The target was coenzyme PQQ synthesis protein D (PqqD) from Hathewaya histolytica.

Target sequence: MKRGNNIKRNDNFLLYVPHIKHKEWELRKGNIVLFFRHDKVIEKVMAWLFNKPTVTDIKLDKISSQVWLLIDDKKNILEIAEKIRENTKDNLEISSKRLILFLRYLCSKGWIYFTK

Starting nanobody, numbered sequentially along its chain: QVQLVESGGGSVQAGGSLRLSCAASGYTSSLVAMGWFRQAPGKEREGVAALGLFFGRPYYADSVKGRFTVSLDNAKNTVYLQMNSLKPEDTALYYCAARTEFSSDWSDPETYDYWGQGTQVTVSA

All structures and binding effects described here were computed, not measured in a laboratory.

## Variant 1: Arg57, Phe102 and Ser104

The starting nanobody, the first reference, received proline in place of Arg57, valine in place of Phe102 and aspartate in place of Ser104. Arg57 in CDR2 had rested against target Ile63. In CDR3, binder Phe102 had contacted target Leu60, Phe102 and Tyr105, while Ser104 grazed target Lys59.

Predicted affinity fell sharply, and no reliable complex emerged. Valine may have left a hydrophobic surface uncovered, or proline may have distorted CDR2.

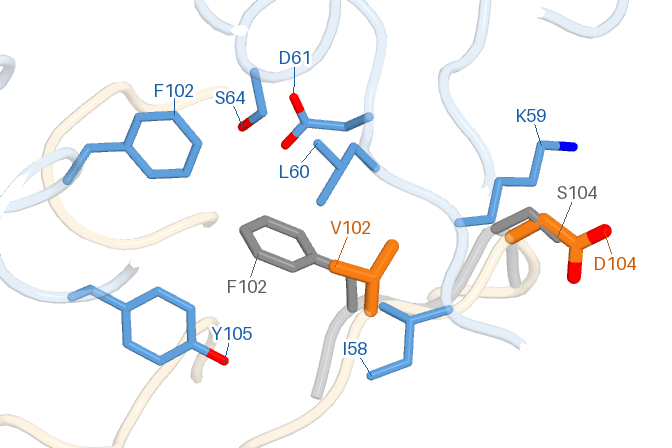
Valine in place of Phe102 and aspartate in place of Ser104, overlaid on the reference pose near target Lys59, Leu60 and Tyr105, with old side chains gray, new ones orange and target residues blue. Only one of the repeated predictions is pictured each time, with dashes for its possible hydrogen bonds; the text follows the consensus of the predictions, so the two can differ.

## Variant 2: Phe54, Gly56 and Phe102

This binder carried proline in place of Phe54, isoleucine in place of Gly56 and tyrosine in place of Phe102. In CDR2, Phe54 had lain against target Leu101, Phe102 and Tyr105, and Gly56 had lacked a stable partner. Binder Phe102 had covered the adjoining patch around target Leu60.

There was a large fall in predicted affinity, with no dependable pose. Losing the Phe54 ring was a plausible cause, though it was not tested alone.

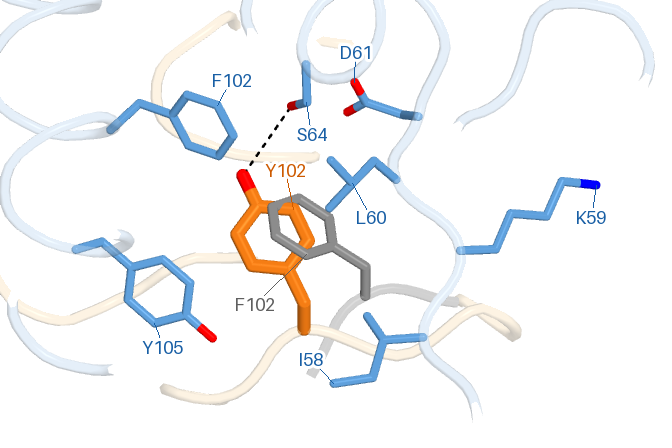
Tyrosine in place of binder Phe102, with target Leu60, Phe102 and Tyr105.

## Variant 3: Ala33 and Gly56

The mutations were arginine in place of Ala33 in CDR1 and serine in place of Gly56. Neither original residue had touched the target consistently.

Predicted affinity fell. Ser56 gained a hydrogen bond to target Arg98, binder Arg57 met target Asp61, and Arg33 found no lasting partner. These contacts did not explain the decline; added positive charge near a lysine- and arginine-bearing site may have contributed.

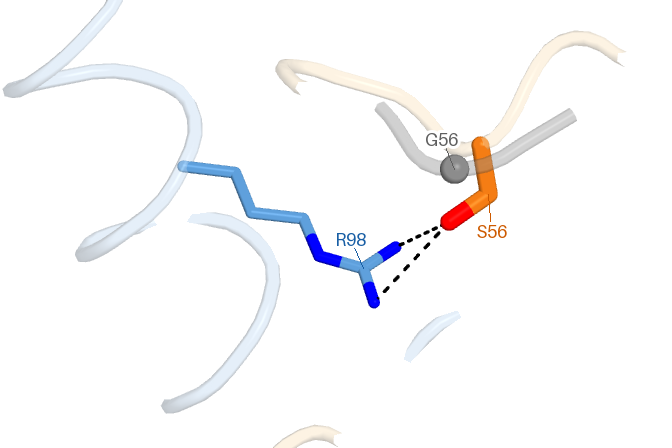
Serine in place of Gly56, with target Arg98.

## Variant 4: Val32, Phe54 and Phe55

Next came isoleucine in place of Val32, asparagine in place of Phe54 and tryptophan in place of Phe55. Val32 in CDR1 and Phe54 had both leaned on target Tyr105, while Phe55 had contacted target Ile63, Ser64, Val67 and Phe102.

Predicted affinity fell steeply, and the binder could not be placed with confidence. Polar asparagine was probably a poor match for a hydrophobic helix face, and the two larger residues may have crowded the site.

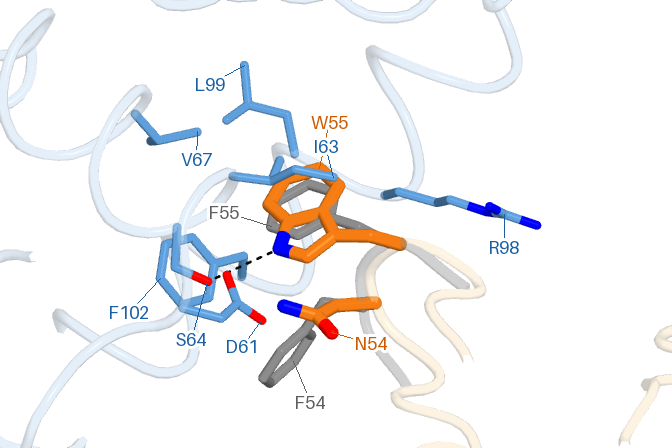
Tryptophan in place of Phe55 and asparagine in place of Phe54, with target Ile63, Val67 and Phe102.

## Variant 5: Phe54 and Ser104

Threonine in place of Phe54 was paired with lysine in place of Ser104. The ring had spanned target Leu101, Phe102 and Tyr105, whereas the serine had only brushed target Lys59.

The pair brought a large fall in predicted affinity and left the pose uncertain. Threonine was probably too small to substitute for the ring, and lysine may have been repelled by target Lys59.

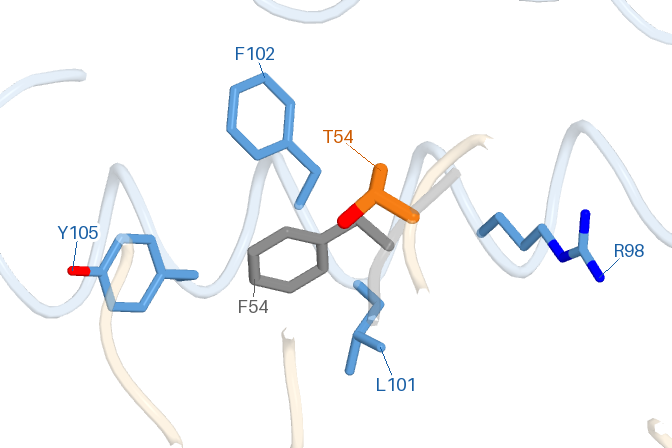
Threonine in place of Phe54, with target Leu101, Phe102 and Tyr105.

## Variant 6: Ser29, Phe54 and Thr100

This variant had leucine in place of Ser29, tyrosine in place of Phe54 and valine in place of Thr100. Ser29 in CDR1 had made no regular contact. Phe54 had covered the target helix bearing Tyr105, a residue with which Thr100 in CDR3 shared a backbone hydrogen bond.

Predicted affinity fell. Tyr54 kept the old ring's partners and Leu29 stayed free, but Val100 only skimmed Tyr105. The lost hydrogen bond or the cost of burying a hydroxyl could have been responsible.

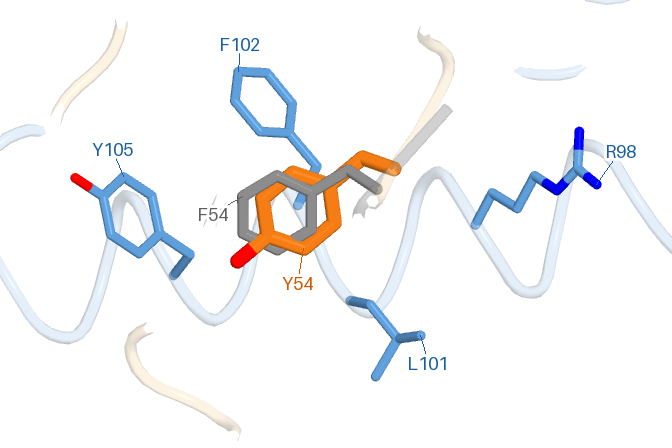
Tyrosine in place of Phe54, with target Leu101, Phe102 and Tyr105.

## Variant 7: Ser29 and Phe54

Tyrosine in place of Phe54 returned, now with glutamine in place of Ser29. Of the original pair, only Phe54 had engaged the target, at Leu101, Phe102 and Tyr105.

Predicted affinity fell far below the reference, and no trustworthy pose was found. Both tyrosine variants had lost ground, suggesting that the hydroxyl was unwelcome, although the unequal losses implied that the accompanying mutations mattered too.

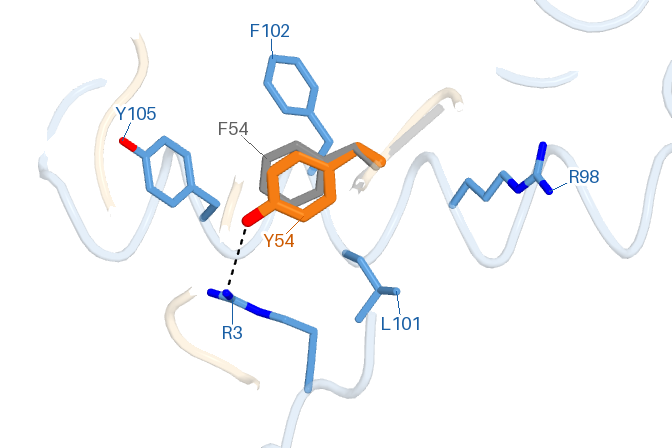
Tyrosine in place of Phe54, with target Arg98, Leu101, Phe102 and Tyr105.

## Variant 8: Phe102 and Ser103

CDR3 received isoleucine in place of Phe102 and glycine in place of Ser103. The ring had contacted target Leu60, Phe102 and Tyr105, and the serine had lightly touched target Lys59.

Predicted affinity rose, and this became the reference. Ile102 lay against target Ile58 and Tyr105 and formed a backbone hydrogen bond with the latter, while Thr100 lost its own. Binder Ser104 now bonded to the target backbone. A smaller hydrophobic residue beside a flexible glycine may have let the loop settle differently, but neither mutation could be credited alone.

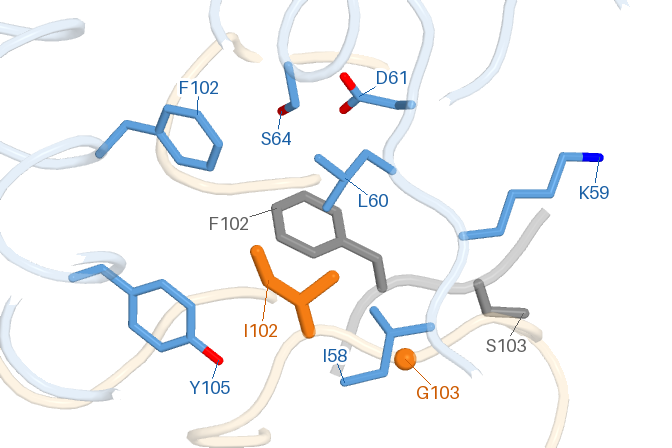
Isoleucine in place of binder Phe102 and glycine in place of Ser103, with target Ile58, Lys59 and Tyr105.

## Variant 9: Ser29, Gly56 and Ser104

The new reference was given aspartate in place of Ser29, glutamate in place of Gly56 and valine in place of Ser104. Only Ser104 had held steady contacts, hydrogen bonding to the backbone of target Asp57 and Lys59.

Predicted affinity was essentially unchanged, so the reference stayed. Asp29 grazed target Leu101 and Glu56 grazed target Arg98. Val104 lost the hydrogen bonds, and Phe55 lost a contact with Arg98. Small gains and losses may have cancelled.

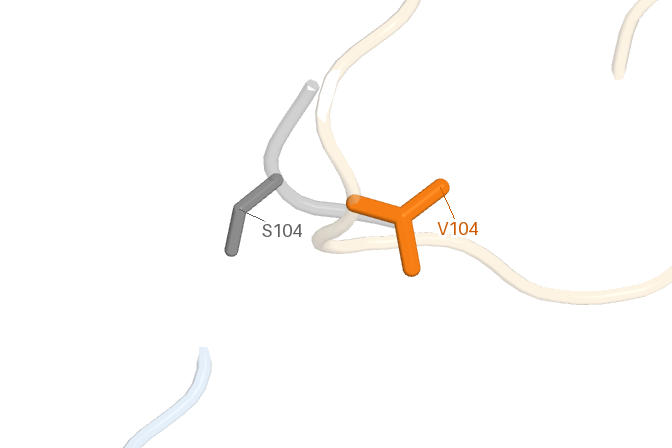
Valine in place of Ser104, with the reference binder overlaid on the variant's pose and no target residue near enough to draw.

## Variant 10: Phe55, Ile102 and Ser104

Here the binder had valine in place of Phe55, histidine in place of Ile102 and glycine in place of Ser104. Phe55 had nestled among target Ile63, Ser64, Arg98, Leu99 and Phe102. Ile102 had met target Ile58 and Tyr105, and Ser104 the target backbone.

A steep fall in predicted affinity followed, without a credible pose. Shrinking one hydrophobic anchor and making another polar seemed the likeliest cause, since losing Ser104 had just been tolerated.

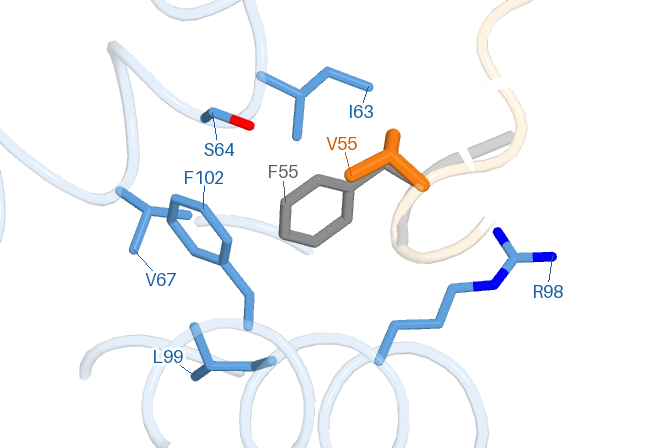
Valine in place of Phe55, overlaid on the reference pose with target Ile63, Ser64, Arg98 and Phe102.

## Variant 11: Phe54 and Ile102

Tyrosine in place of Phe54 was combined with tryptophan in place of Ile102. Both original residues had touched target Tyr105, with Phe54 also reaching target Leu101 and Phe102, and Ile102 reaching target Ile58.

Predicted affinity fell sharply, leaving the binding geometry unresolved. Tryptophan may have been too bulky for the rearranged loop, but Tyr54 had already accompanied losses without it.

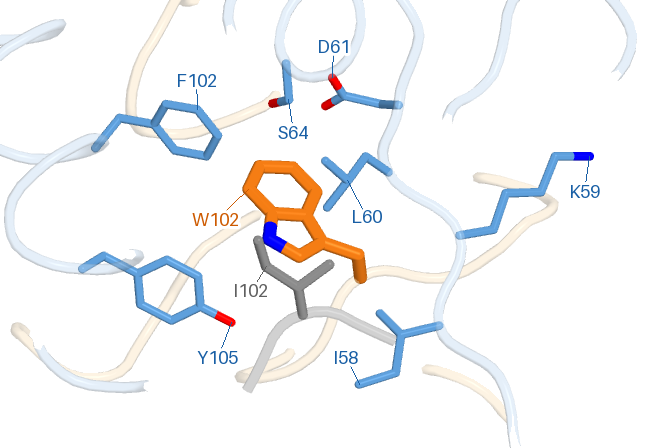
Tryptophan in place of Ile102, with target Ile58, Leu60, Phe102 and Tyr105.

## Variant 12: Arg57 and Ser104

The mutations were threonine in place of Arg57 and valine in place of Ser104. In the reference, Arg57 had only brushed target Asp61, while Ser104 had bonded to the backbone of target Asp57 and Lys59.

Predicted affinity rose, and both mutations were carried forward. Thr57 formed a hydrogen bond with Asp61, whereas Val104 had no persistent contact. A short, well-placed hydroxyl probably suited this target loop better than a long, mobile arginine, despite arginine's complementary charge, though a contribution from valine was not excluded.

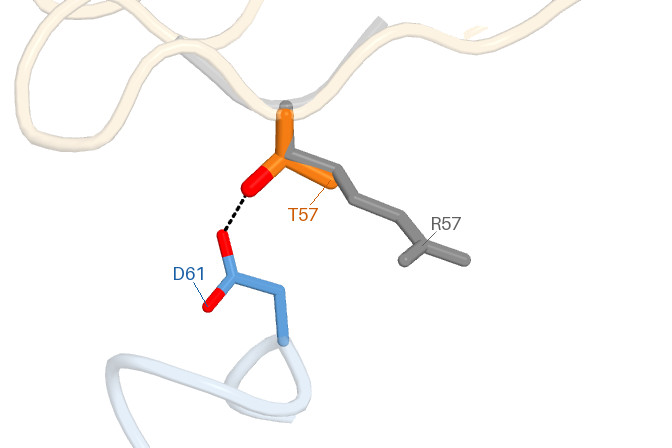
Threonine in place of Arg57, with target Asp61.

## Variant 13: Tyr59 and Thr100

This variant placed arginine in place of binder Tyr59 in CDR2 and serine in place of Thr100. The old residues had made marginal contact with target Asp61 and Tyr105, respectively.

Predicted affinity fell. Both new residues kept the same faint contacts, which therefore offered no explanation. Arginine near Asp61 did not produce a salt bridge.

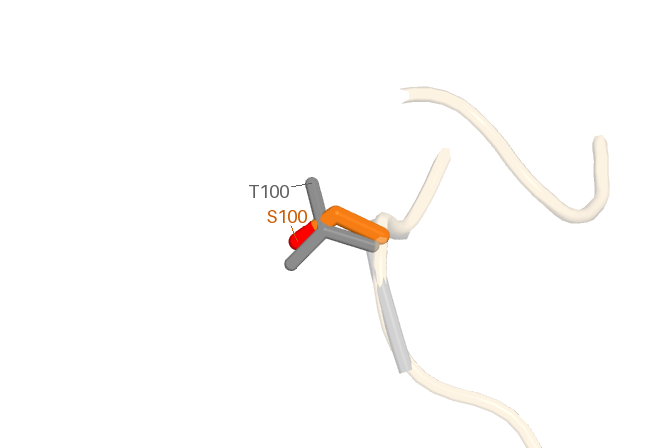
Serine in place of Thr100, with no target residue close enough to show.

## Variant 14: Thr57, Glu101 and Gly103

The binder received isoleucine in place of Thr57, serine in place of Glu101 and serine in place of Gly103. Thr57 had bonded to target Asp61, Glu101 in CDR3 had formed a salt bridge with target Lys109, and Gly103 had skimmed the target strand from Asp57 to Lys59.

The fall in predicted affinity was large. Ile57 touched target Asp61 and Ile63 without the hydrogen bond, while Ser101 and Ser103 only grazed target Tyr105 and Lys59, respectively. The lost polar interactions probably outweighed a new hydrogen bond from binder Asn74 to target Arg98.

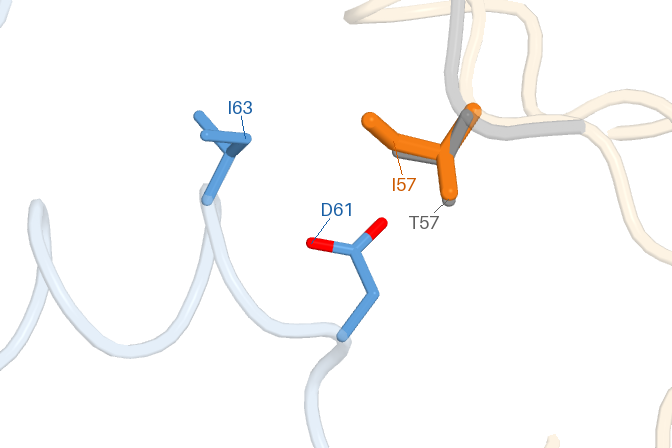
Isoleucine in place of Thr57, with target Asp61 and Ile63.

## Variant 15: Phe54 and Phe55

CDR2 was given tryptophan in place of Phe54 and isoleucine in place of Phe55. The first ring had covered target Leu101, Phe102 and Tyr105, and the second target Ile63, Ser64, Arg98 and Phe102.

Predicted affinity fell heavily, and no convincing complex was obtained. Both replacements were hydrophobic, so this surface appeared to select for shape as well as nonpolar character.

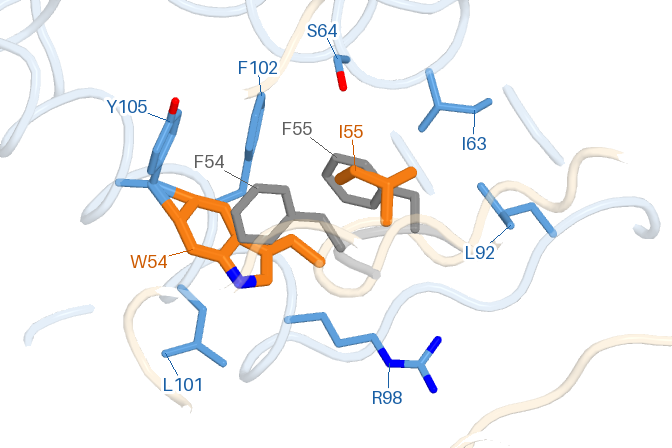
Isoleucine in place of Phe55 and tryptophan in place of Phe54, with target Ile63, Leu101, Phe102 and Tyr105.

## Variant 16: Ser29, Ala33 and Gly56

This variant had aspartate in place of Ser29, aspartate in place of Ala33 and glutamate in place of Gly56. None of the original residues had maintained contact with the target.

Predicted affinity rose, making this the reference. Glu56 lay along target Arg98 and formed a salt bridge with it, while neither aspartate found a steady partner. The bridge plausibly helped, but Asp29 and Glu56 had also appeared in variant 9 without a net gain. Asp33 or the inherited Thr57 may thus have mattered, through overall charge or loop positioning.

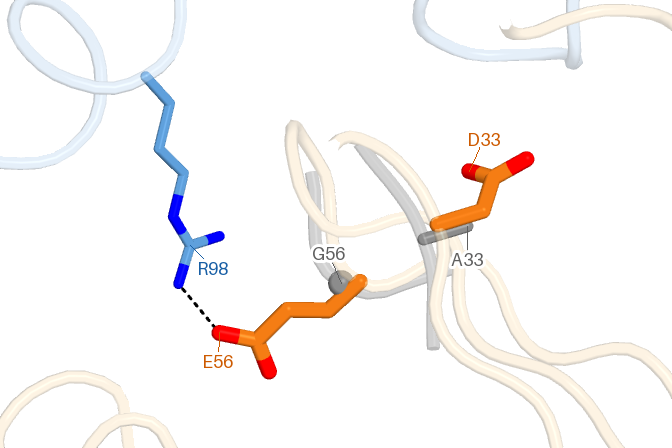
Glutamate in place of Gly56 and aspartate in place of Ala33, with target Arg98.

## Variant 17: Phe55, Glu56 and Glu101

The mutations were isoleucine in place of Phe55, aspartate in place of Glu56 and lysine in place of Glu101. Phe55 had contacted target Ile63, Ser64, Arg98 and Phe102, and the glutamates had paired with target Arg98 and Lys109, respectively.

Predicted affinity fell sharply, with no reliable pose. Isoleucine may have underfilled the ring's site, aspartate may have been too short, and lysine probably faced repulsion from Lys109.

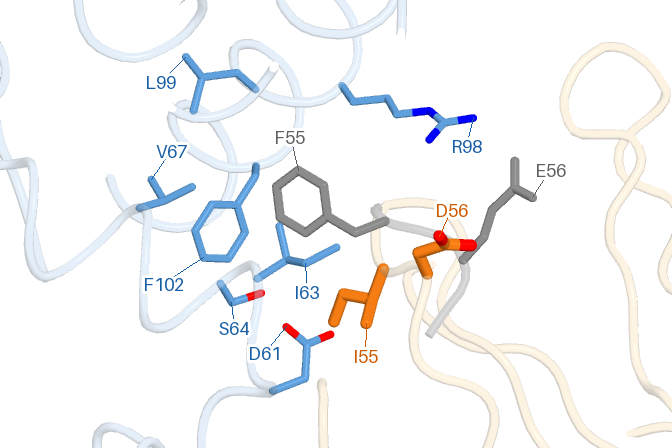
Isoleucine in place of Phe55 and aspartate in place of Glu56, overlaid on the reference pose with target Ile63, Arg98 and Phe102.

## What the predictions favored

The best design was variant 16, which also carried the mutations of variants 8 and 12. Its predicted affinity was far above that of the starting nanobody, and its interface was modelled with confidence.

Final sequence: QVQLVESGGGSVQAGGSLRLSCAASGYTDSLVDMGWFRQAPGKEREGVAALGLFFETPYYADSVKGRFTVSLDNAKNTVYLQMNSLKPEDTALYYCAARTEIGVDWSDPETYDYWGQGTQVTVSA

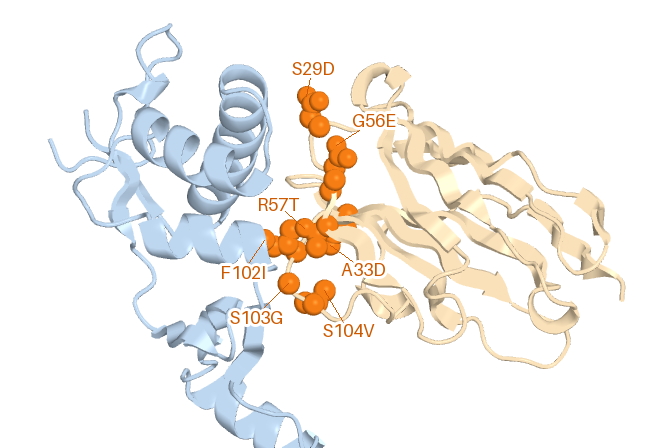
The whole final complex, with the target pale blue, the binder pale orange and side chains that differ from the start as orange spheres.

The predictions favored a closely fitted hydrophobic center. Binder Phe54 covered target Leu101, Phe102 and Tyr105, and Phe55 lay between the target helices bearing Ile63 and Arg98. Binder Val32 and Ile102 added aliphatic contacts to Tyr105. Ile102 was favored together with Gly103, whose backbone hydrogen bonded to that of target Lys59 in the final model.

Around this center, the preferred design had matched polar partners: Glu56 for target Arg98, Thr57 for target Asp61 and Glu101 for target Lys109. It also accommodated aspartates at binder positions 29 and 33 and valine at 104, none in steady contact.

The predictions argued against replacing either CDR2 phenylalanine, putting a bulky or polar ring at binder position 102, adding positive charge or removing the polar pairings. Because every variant combined mutations, these were patterns across designs rather than isolated effects. Overall, they favored keeping both CDR2 rings and surrounding them with acidic and hydrogen-bonding side chains of the right reach.